The target is the Smr domain-containing protein from Suillus.

Target sequence: MEEHFKQSQEAFARDERALAKQLSLKGQEHKANMVRLDKVASTKIFQENNQGLMPDTVDLHGLFVPEAKIYFGNAVRGARDCGELSLHVIVGRGNHSENNIARIKPAIQEYGRSLGLDVGVDPFNNGCLVVSLDPS

Starting binder sequence: SEEARRLLDEFARAFEALAEDPDATLEEVEGALYGALELFIERQGPDNAGGLKEIRRLARDARDRVEERAAQ

Here is the predicted structure of the unmutated complex.
Amino acid sequence: MEEHFKQSQEAFARDERALAKQLSLKGQEHKANMVRLDKVASTKIFQENNQGLMPDTVDLHGLFVPEAKIYFGNAVRGARDCGELSLHVIVGRGNHSENNIARIKPAIQEYGRSLGLDVGVDPFNNGCLVVSLDPS
Amino acid sequence: SEEARRLLDEFARAFEALAEDPDATLEEVEGALYGALELFIERQGPDNAGGLKEIRRLARDARDRVEERAAQ
């Protein structure tokens, strides 16, 4: 009885591993698909997270670090072109935001400072950076 | 939607299985990420950003756990 139950649990676990293997093989088949799929995902995530935001704010959560750097640079240039004095950069939001903050926040702080920007943390929101764009 | 939720639940279980498998590789996790993204987009279209974010989160968690184990 207990042996039969244990074997049934092991069969269930093998079925889940089989699905993971099927997904892995499907994804590995086309390396070019990876580039396309990353582009689809990052584009849609960025669009939806930033729809309706004011030009002094950009939301980078849910992006991979290389993607976040590109969108950050674009957002800084865009905010300057609009005459904004600061840019608010969301690097973590909602459930599981700790992973986004841990990965994206230090990367954007380092990248922004390498560009000569004054990058601080919002004292009221640890998941938000504030970039000063005011030269005075 | 209900179908998107069911797919994401299946993906969560699959990524957990990879994370717990002592023989899983980073290549397998990477493949599973892109396989899940492709299947999700095929079934749900490209507009469900919440689902895309969740798949990426699941894969990142699995990758971190596999990578941590391999470093020991």

Every structure and every effect on binding here is a computed estimate, and none has been measured.

Problem: The first candidate carries P46Q and R57N. In the binder, loop residue P46 grazes target V40 and K44, while R57, in helix 3, rests against target H96. Is this predicted to improve on the starting design?

Solution: No, it is a step backward. Q46 settles against target V40, but N57 leaves H96 and only brushes N100. Binder L52 also loses target I45. These losses may outweigh new polar contacts with target N99 and R103. The start remains the working design.

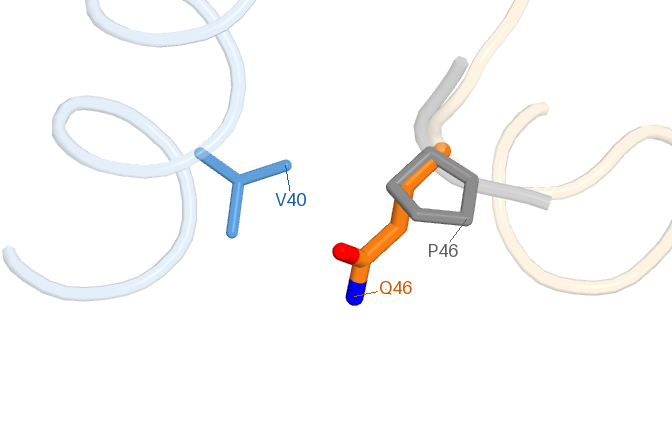
P46Q beside target V40, with the old side chain gray, the new one orange and target residues blue. Only one of the repeated predictions is pictured each time, with dashes for its possible hydrogen bonds; the text counts only contacts that most of the models share.

Problem: Binder E10 just reaches target L19, and binder D21 forms a salt bridge with target R17. With E10M and D21Q, does predicted affinity rise or fall?

Solution: Neither, it stays about the same. The new residues make no lasting target contact, and binder E28 also loses its bridge to R17, suggesting that these charge pairs contribute little. The working design is unchanged.

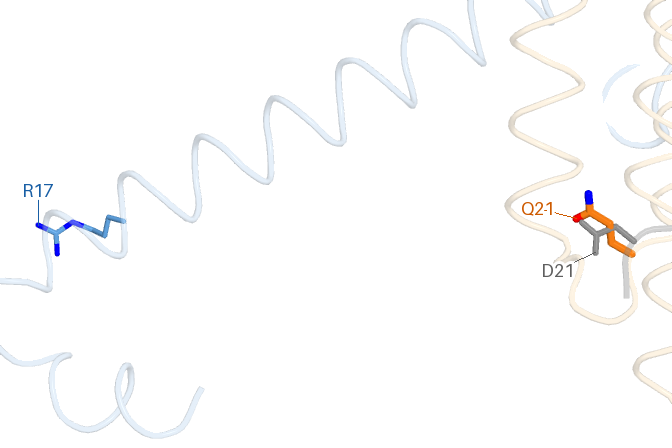
D21Q beside target R17.

Problem: Binder R56, in helix 3, forms salt bridges with target D38 and E67, hydrogen-bonds to the G62 backbone and lies against F64. Is R56M, with E10F at the interface's edge, bad news for predicted binding?

Solution: Yes, very bad news. The candidate cannot be placed reliably on the target. Methionine offers neither arginine's charge nor its hydrogen bonds, a plausible cause, though E10F may contribute. Both are dropped.

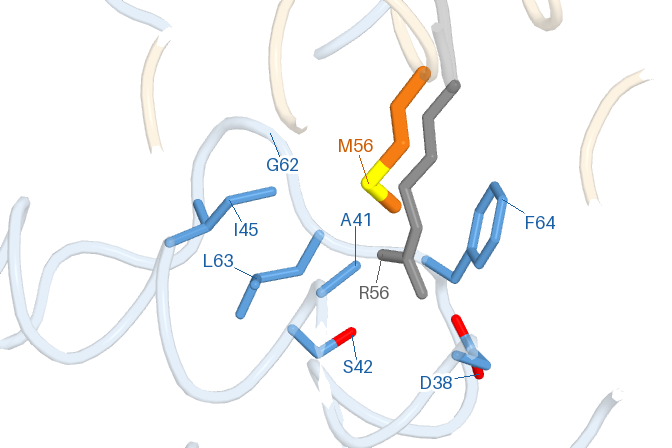
R56M among target D38, G62, F64 and their neighbors.

Problem: In binder helix 3, L52 touches target K44 and I45, and R57 touches target H96. Do L52Y and R57W affect binding?

Solution: They seem to, as predicted binding improves. Y52 spreads across target V40, A41, K44 and I45, while W57 covers H96 and N99. Binder E54 also gains a hydrogen bond to H96. The broad rings probably bury more surface, though their shares cannot be separated. This becomes the working design.

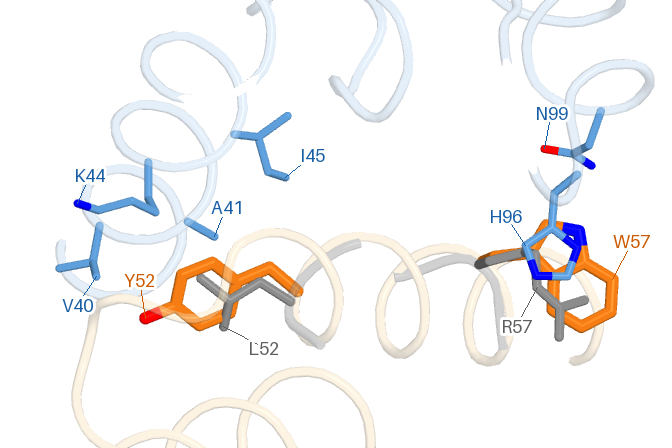
L52Y and R57W with target V40, A41, K44, I45, H96 and N99.

Problem: Binder A49, early in helix 3, nestles against target K44, I45 and E48. Is A49K a predicted gain, loss or wash?

Solution: A large loss, with no dependable binding arrangement. Lysine could in principle pair with target E48, but it probably lacks room here and would bring positive charge near K44. Alanine stays.

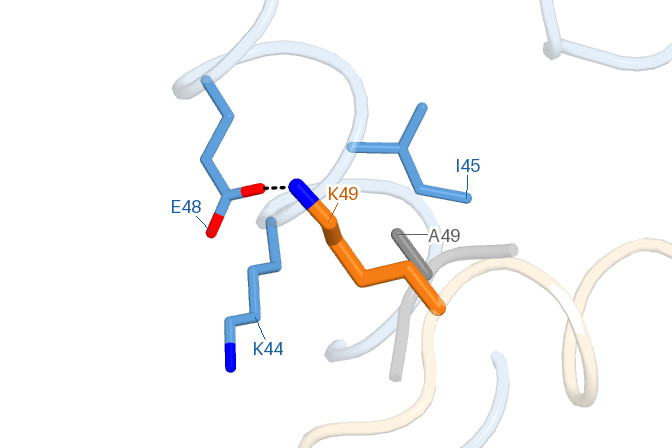
A49K beside target K44, I45 and E48.

Problem: Binder R13, in helix 1, pairs with target E16. Binder R56 holds target D38, E67 and the G62 backbone while touching I45 and F64. Are R13M and R56K predicted to improve on the working design?

Solution: No, they are a long step backward, leaving the binder's placement uncertain. Lysine keeps the charge but lacks arginine's flat, branched set of hydrogen-bond donors, so charge alone may not suffice at 56. R13M could share the blame, and neither is kept.

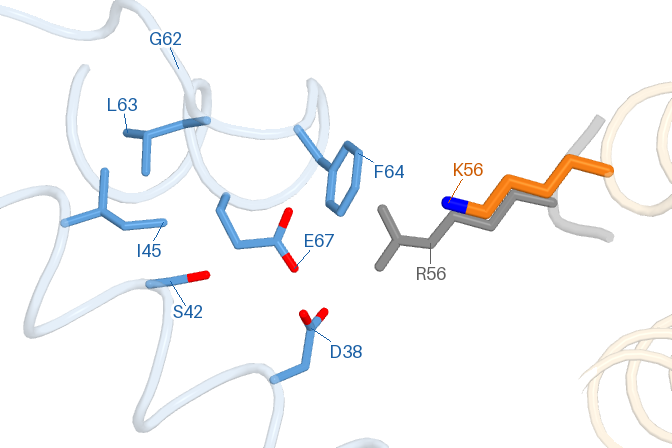
R56K among target D38, G62, F64, E67 and their neighbors.

Problem: Binder Y34, in helix 2, lies against target M34, L37 and D38 and hydrogen-bonds to D38. Binder W57 covers target H96 and N99. Does a candidate with Y34W and W57Y gain or lose affinity?

Solution: It is predicted to lose a great deal, and no trustworthy complex emerges. Position 34 gives up its hydroxyl for extra bulk, while 57 gets a smaller ring. Either could spoil the fit, so the original aromatics stay.

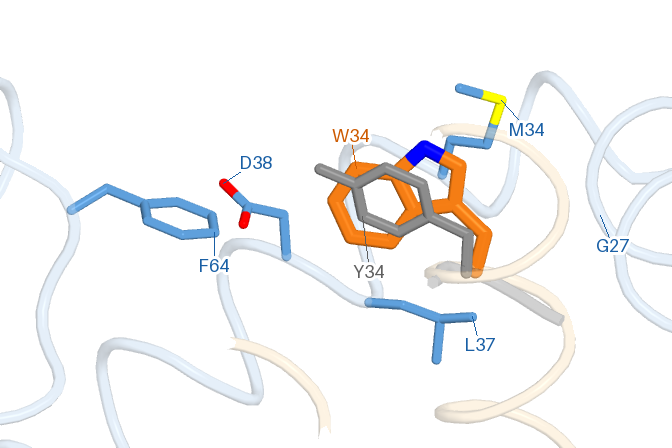
Y34W near target M34, L37, D38 and F64.

Problem: Binder A36 grazes target L23, and binder D47, in the loop before helix 3, forms a salt bridge with target K44. Are A36S and D47N bad news?

Solution: Yes, predicted binding weakens. S36 has no persistent target contact. N47 still touches K44 and hydrogen-bonds to it, but a neutral amide likely holds lysine less firmly than a carboxylate does. The pair is set aside without either being singled out.

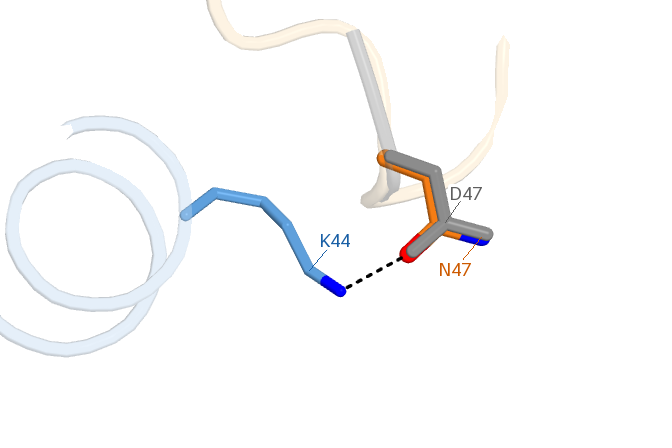
D47N beside target K44.

Problem: Binder A62, in helix 3, has no regular contact with the target. Does A62S affect binding?

Solution: It appears to, with predicted binding improving. S62 makes no regular contact either, and binder A17 loses touch with target R17, so the contacts do not explain the gain. A62S joins the working design.

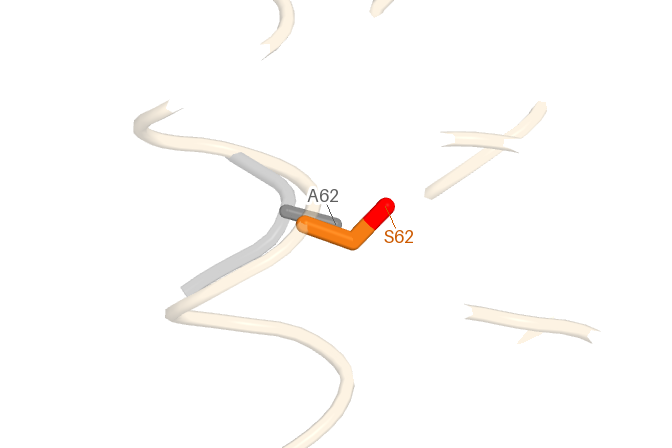
A62S, with no target residue close enough to draw.

Problem: Binder A49 sits against target K44, I45 and E48, and its neighbor G50 skims E48. Do A49Y and G50N make a gain, a loss or a wash?

Solution: A large predicted loss, with no convincing placement. As with A49K, a big side chain probably crowds the spot where the helices approach closely, though G50N may add to the trouble. Both are discarded.

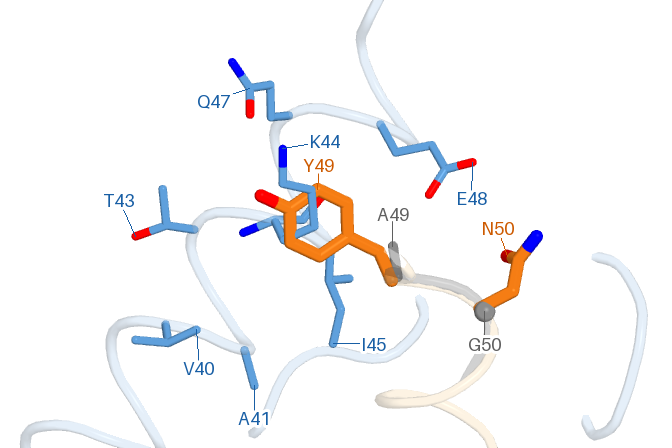
A49Y and G50N overlaid on the earlier complex, near target K44, I45 and E48.

Problem: Binder E54 hydrogen-bonds to target H96, while binder R60 lies against target R103, positive charge beside positive charge. Is a candidate with E54P and R60L predicted to be an improvement?

Solution: No, it is a step backward. L60 touches target F64 and R103 without the repulsion, but P54 lets go of H96. Binder D47 and A49 also lose packing against target K44, and A49 against I45. Proline may distort helix 3, masking any benefit from leucine. The working design stands.

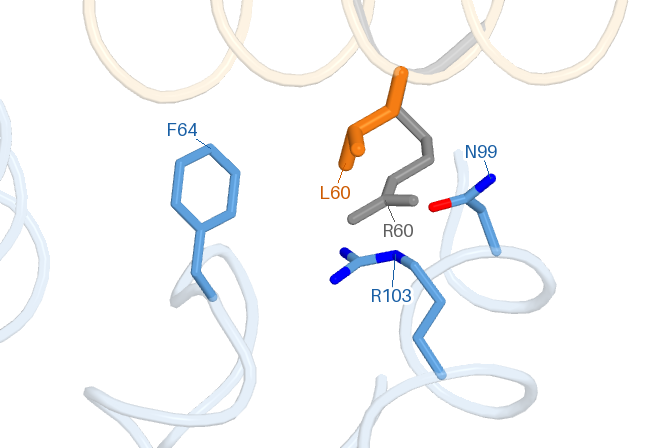
R60L near target F64, N99 and R103, with the old binder overlaid on the new complex.

Problem: Binder R60 still faces the like charge of target R103, and binder L26, in helix 2, has no lasting target contact. With L26P and R60M, is affinity gained or lost?

Solution: Predicted affinity is gained. M60 lies against target F64 and R103, while P26 stays out of contact. Replacing a repelling charge with a flexible nonpolar chain is the likely benefit, which would fit proline at 54 having hurt the leucine candidate. An indirect effect of P26 remains possible, and both substitutions are carried forward.

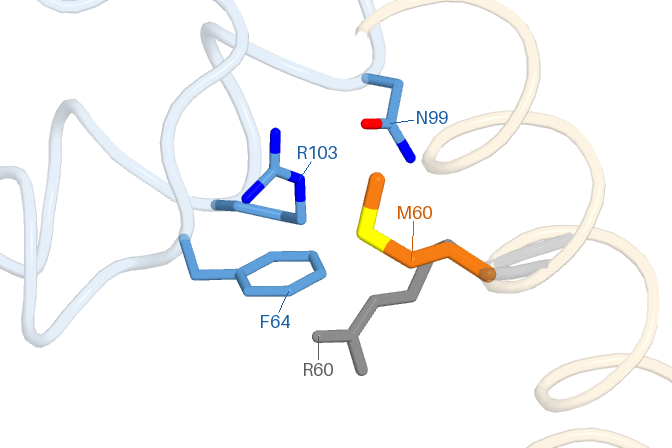
R60M near target F64, N99 and R103.

Problem: Binder W57 covers target H96 and N99, and binder M60 touches target F64 and R103. Are W57R and M60Q bad news for binding?

Solution: Yes, the prediction is much worse. R57 keeps only H96, Q60 keeps only R103, and binder E54 loses its hold on H96. A new salt bridge from binder D64 to target R103 does not compensate. This patch seems to prefer nonpolar cover, so W57 and M60 stay.

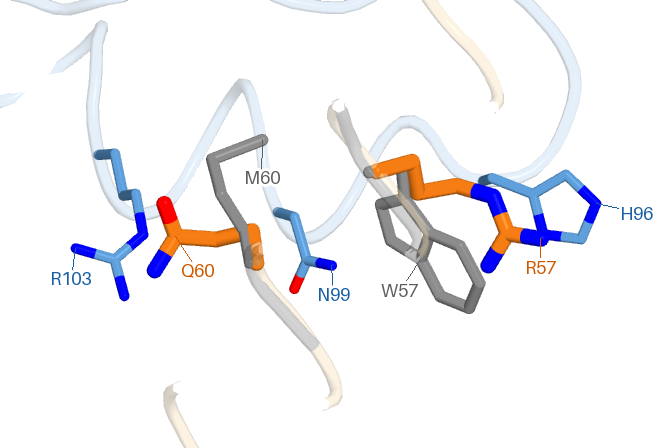
W57R and M60Q near target H96, N99 and R103, with the old binder overlaid on the new complex.

Problem: Binder E30 brushes target M34. Binder K53 lies along target I45 and G62 and hydrogen-bonds to N49 and H61. Do E30M and K53A affect binding?

Solution: They seem to, as predicted binding weakens sharply. M30 finds no stable partner, and A53 retains only I45. Losing lysine's reach and hydrogen bonds is the likelier cause, and renewed salt bridges from binder D21 and E28 to target R17 do not make up for it. Neither substitution is adopted.

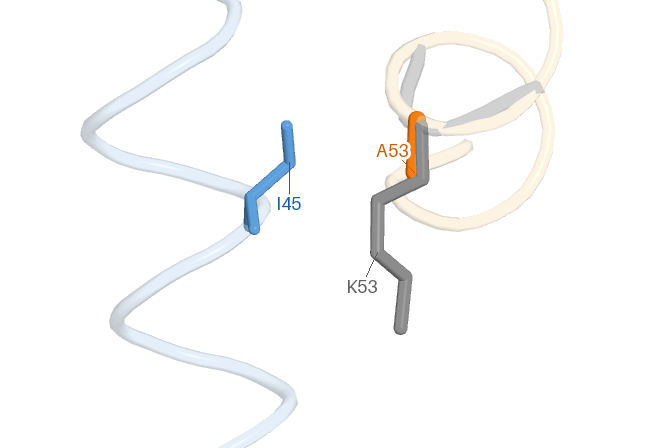
K53A beside target I45, with the old binder overlaid on the new complex.

Problem: Binder R56 links target D38, E67 and the G62 backbone, next to W57 on target H96 and N99. Are R56F and W57K a gain, a loss or a wash?

Solution: A heavy predicted loss, with no well-defined complex. Phenylalanine cannot supply the polar bonds, and lysine lacks tryptophan's broad face. Either may be responsible, and the working design is retained.

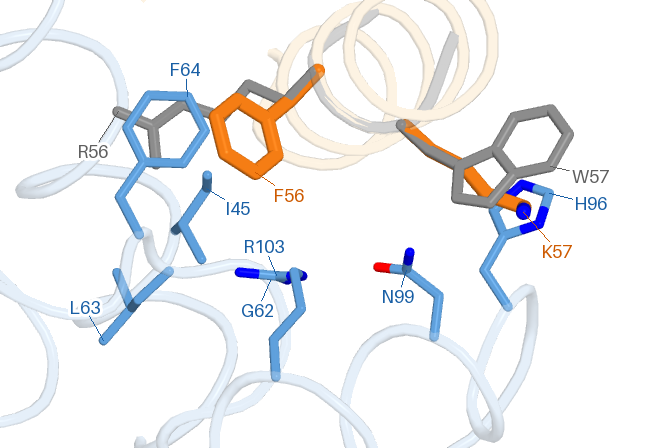
R56F and W57K overlaid on the earlier complex, near target G62, F64, H96 and N99.

Problem: Besides its polar bonds to target D38, E67 and G62, binder R56 touches I45 and F64. Is R56Y alone predicted to be an improvement?

Solution: No, it is a major step backward. Y56 hydrogen-bonds to target D38 and contacts A41, I45 and F64, but the salt bridges and the G62 bond are gone. Packing apparently cannot replace that network, which fits the earlier substitutions here. Arginine stays.

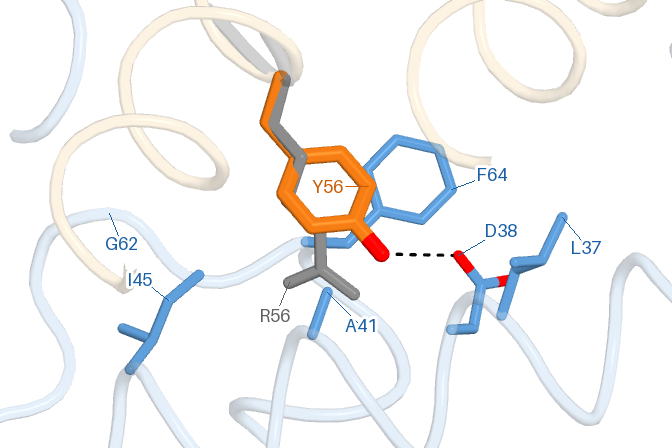
R56Y among target D38, A41, I45, G62 and F64, with the old binder overlaid on the new complex.

The best design overall carries L26P, L52Y, R57W, R60M and A62S. It is predicted to bind far better than the start, with a confidently modelled interface.

Final binder sequence: SEEARRLLDEFARAFEALAEDPDATPEEVEGALYGALELFIERQGPDNAGGYKEIRWLAMDSRDRVEERAAQ

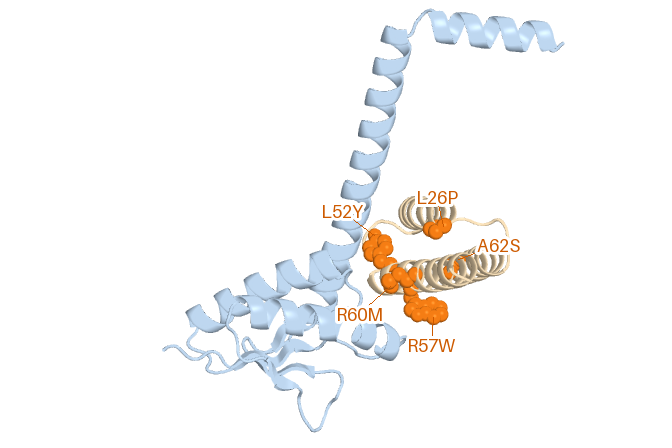
The final complex, with the target pale blue, the binder pale orange and the substituted side chains as orange spheres.

The predictions favor an interface carried mainly by binder helix 3. Its clearest needs are arginine at 56, for target D38, E67 and the G62 backbone, and a small residue at 49, against target K44, I45 and E48. With weaker evidence, since they come from paired substitutions, they favor tyrosine at 52 over target V40, A41, K44 and I45, tryptophan at 57 over H96 and N99, and nonpolar methionine at 60 against F64 and R103. Polar support comes from binder Y34 to target D38, D47 to K44, K53 to N49 and H61, and E54 to H96.

They argue against bulk at 49, replacing R56 even with lysine, shortening K53, proline at 54, and positive charge facing target R103. Salt bridges to target R17 appear dispensable.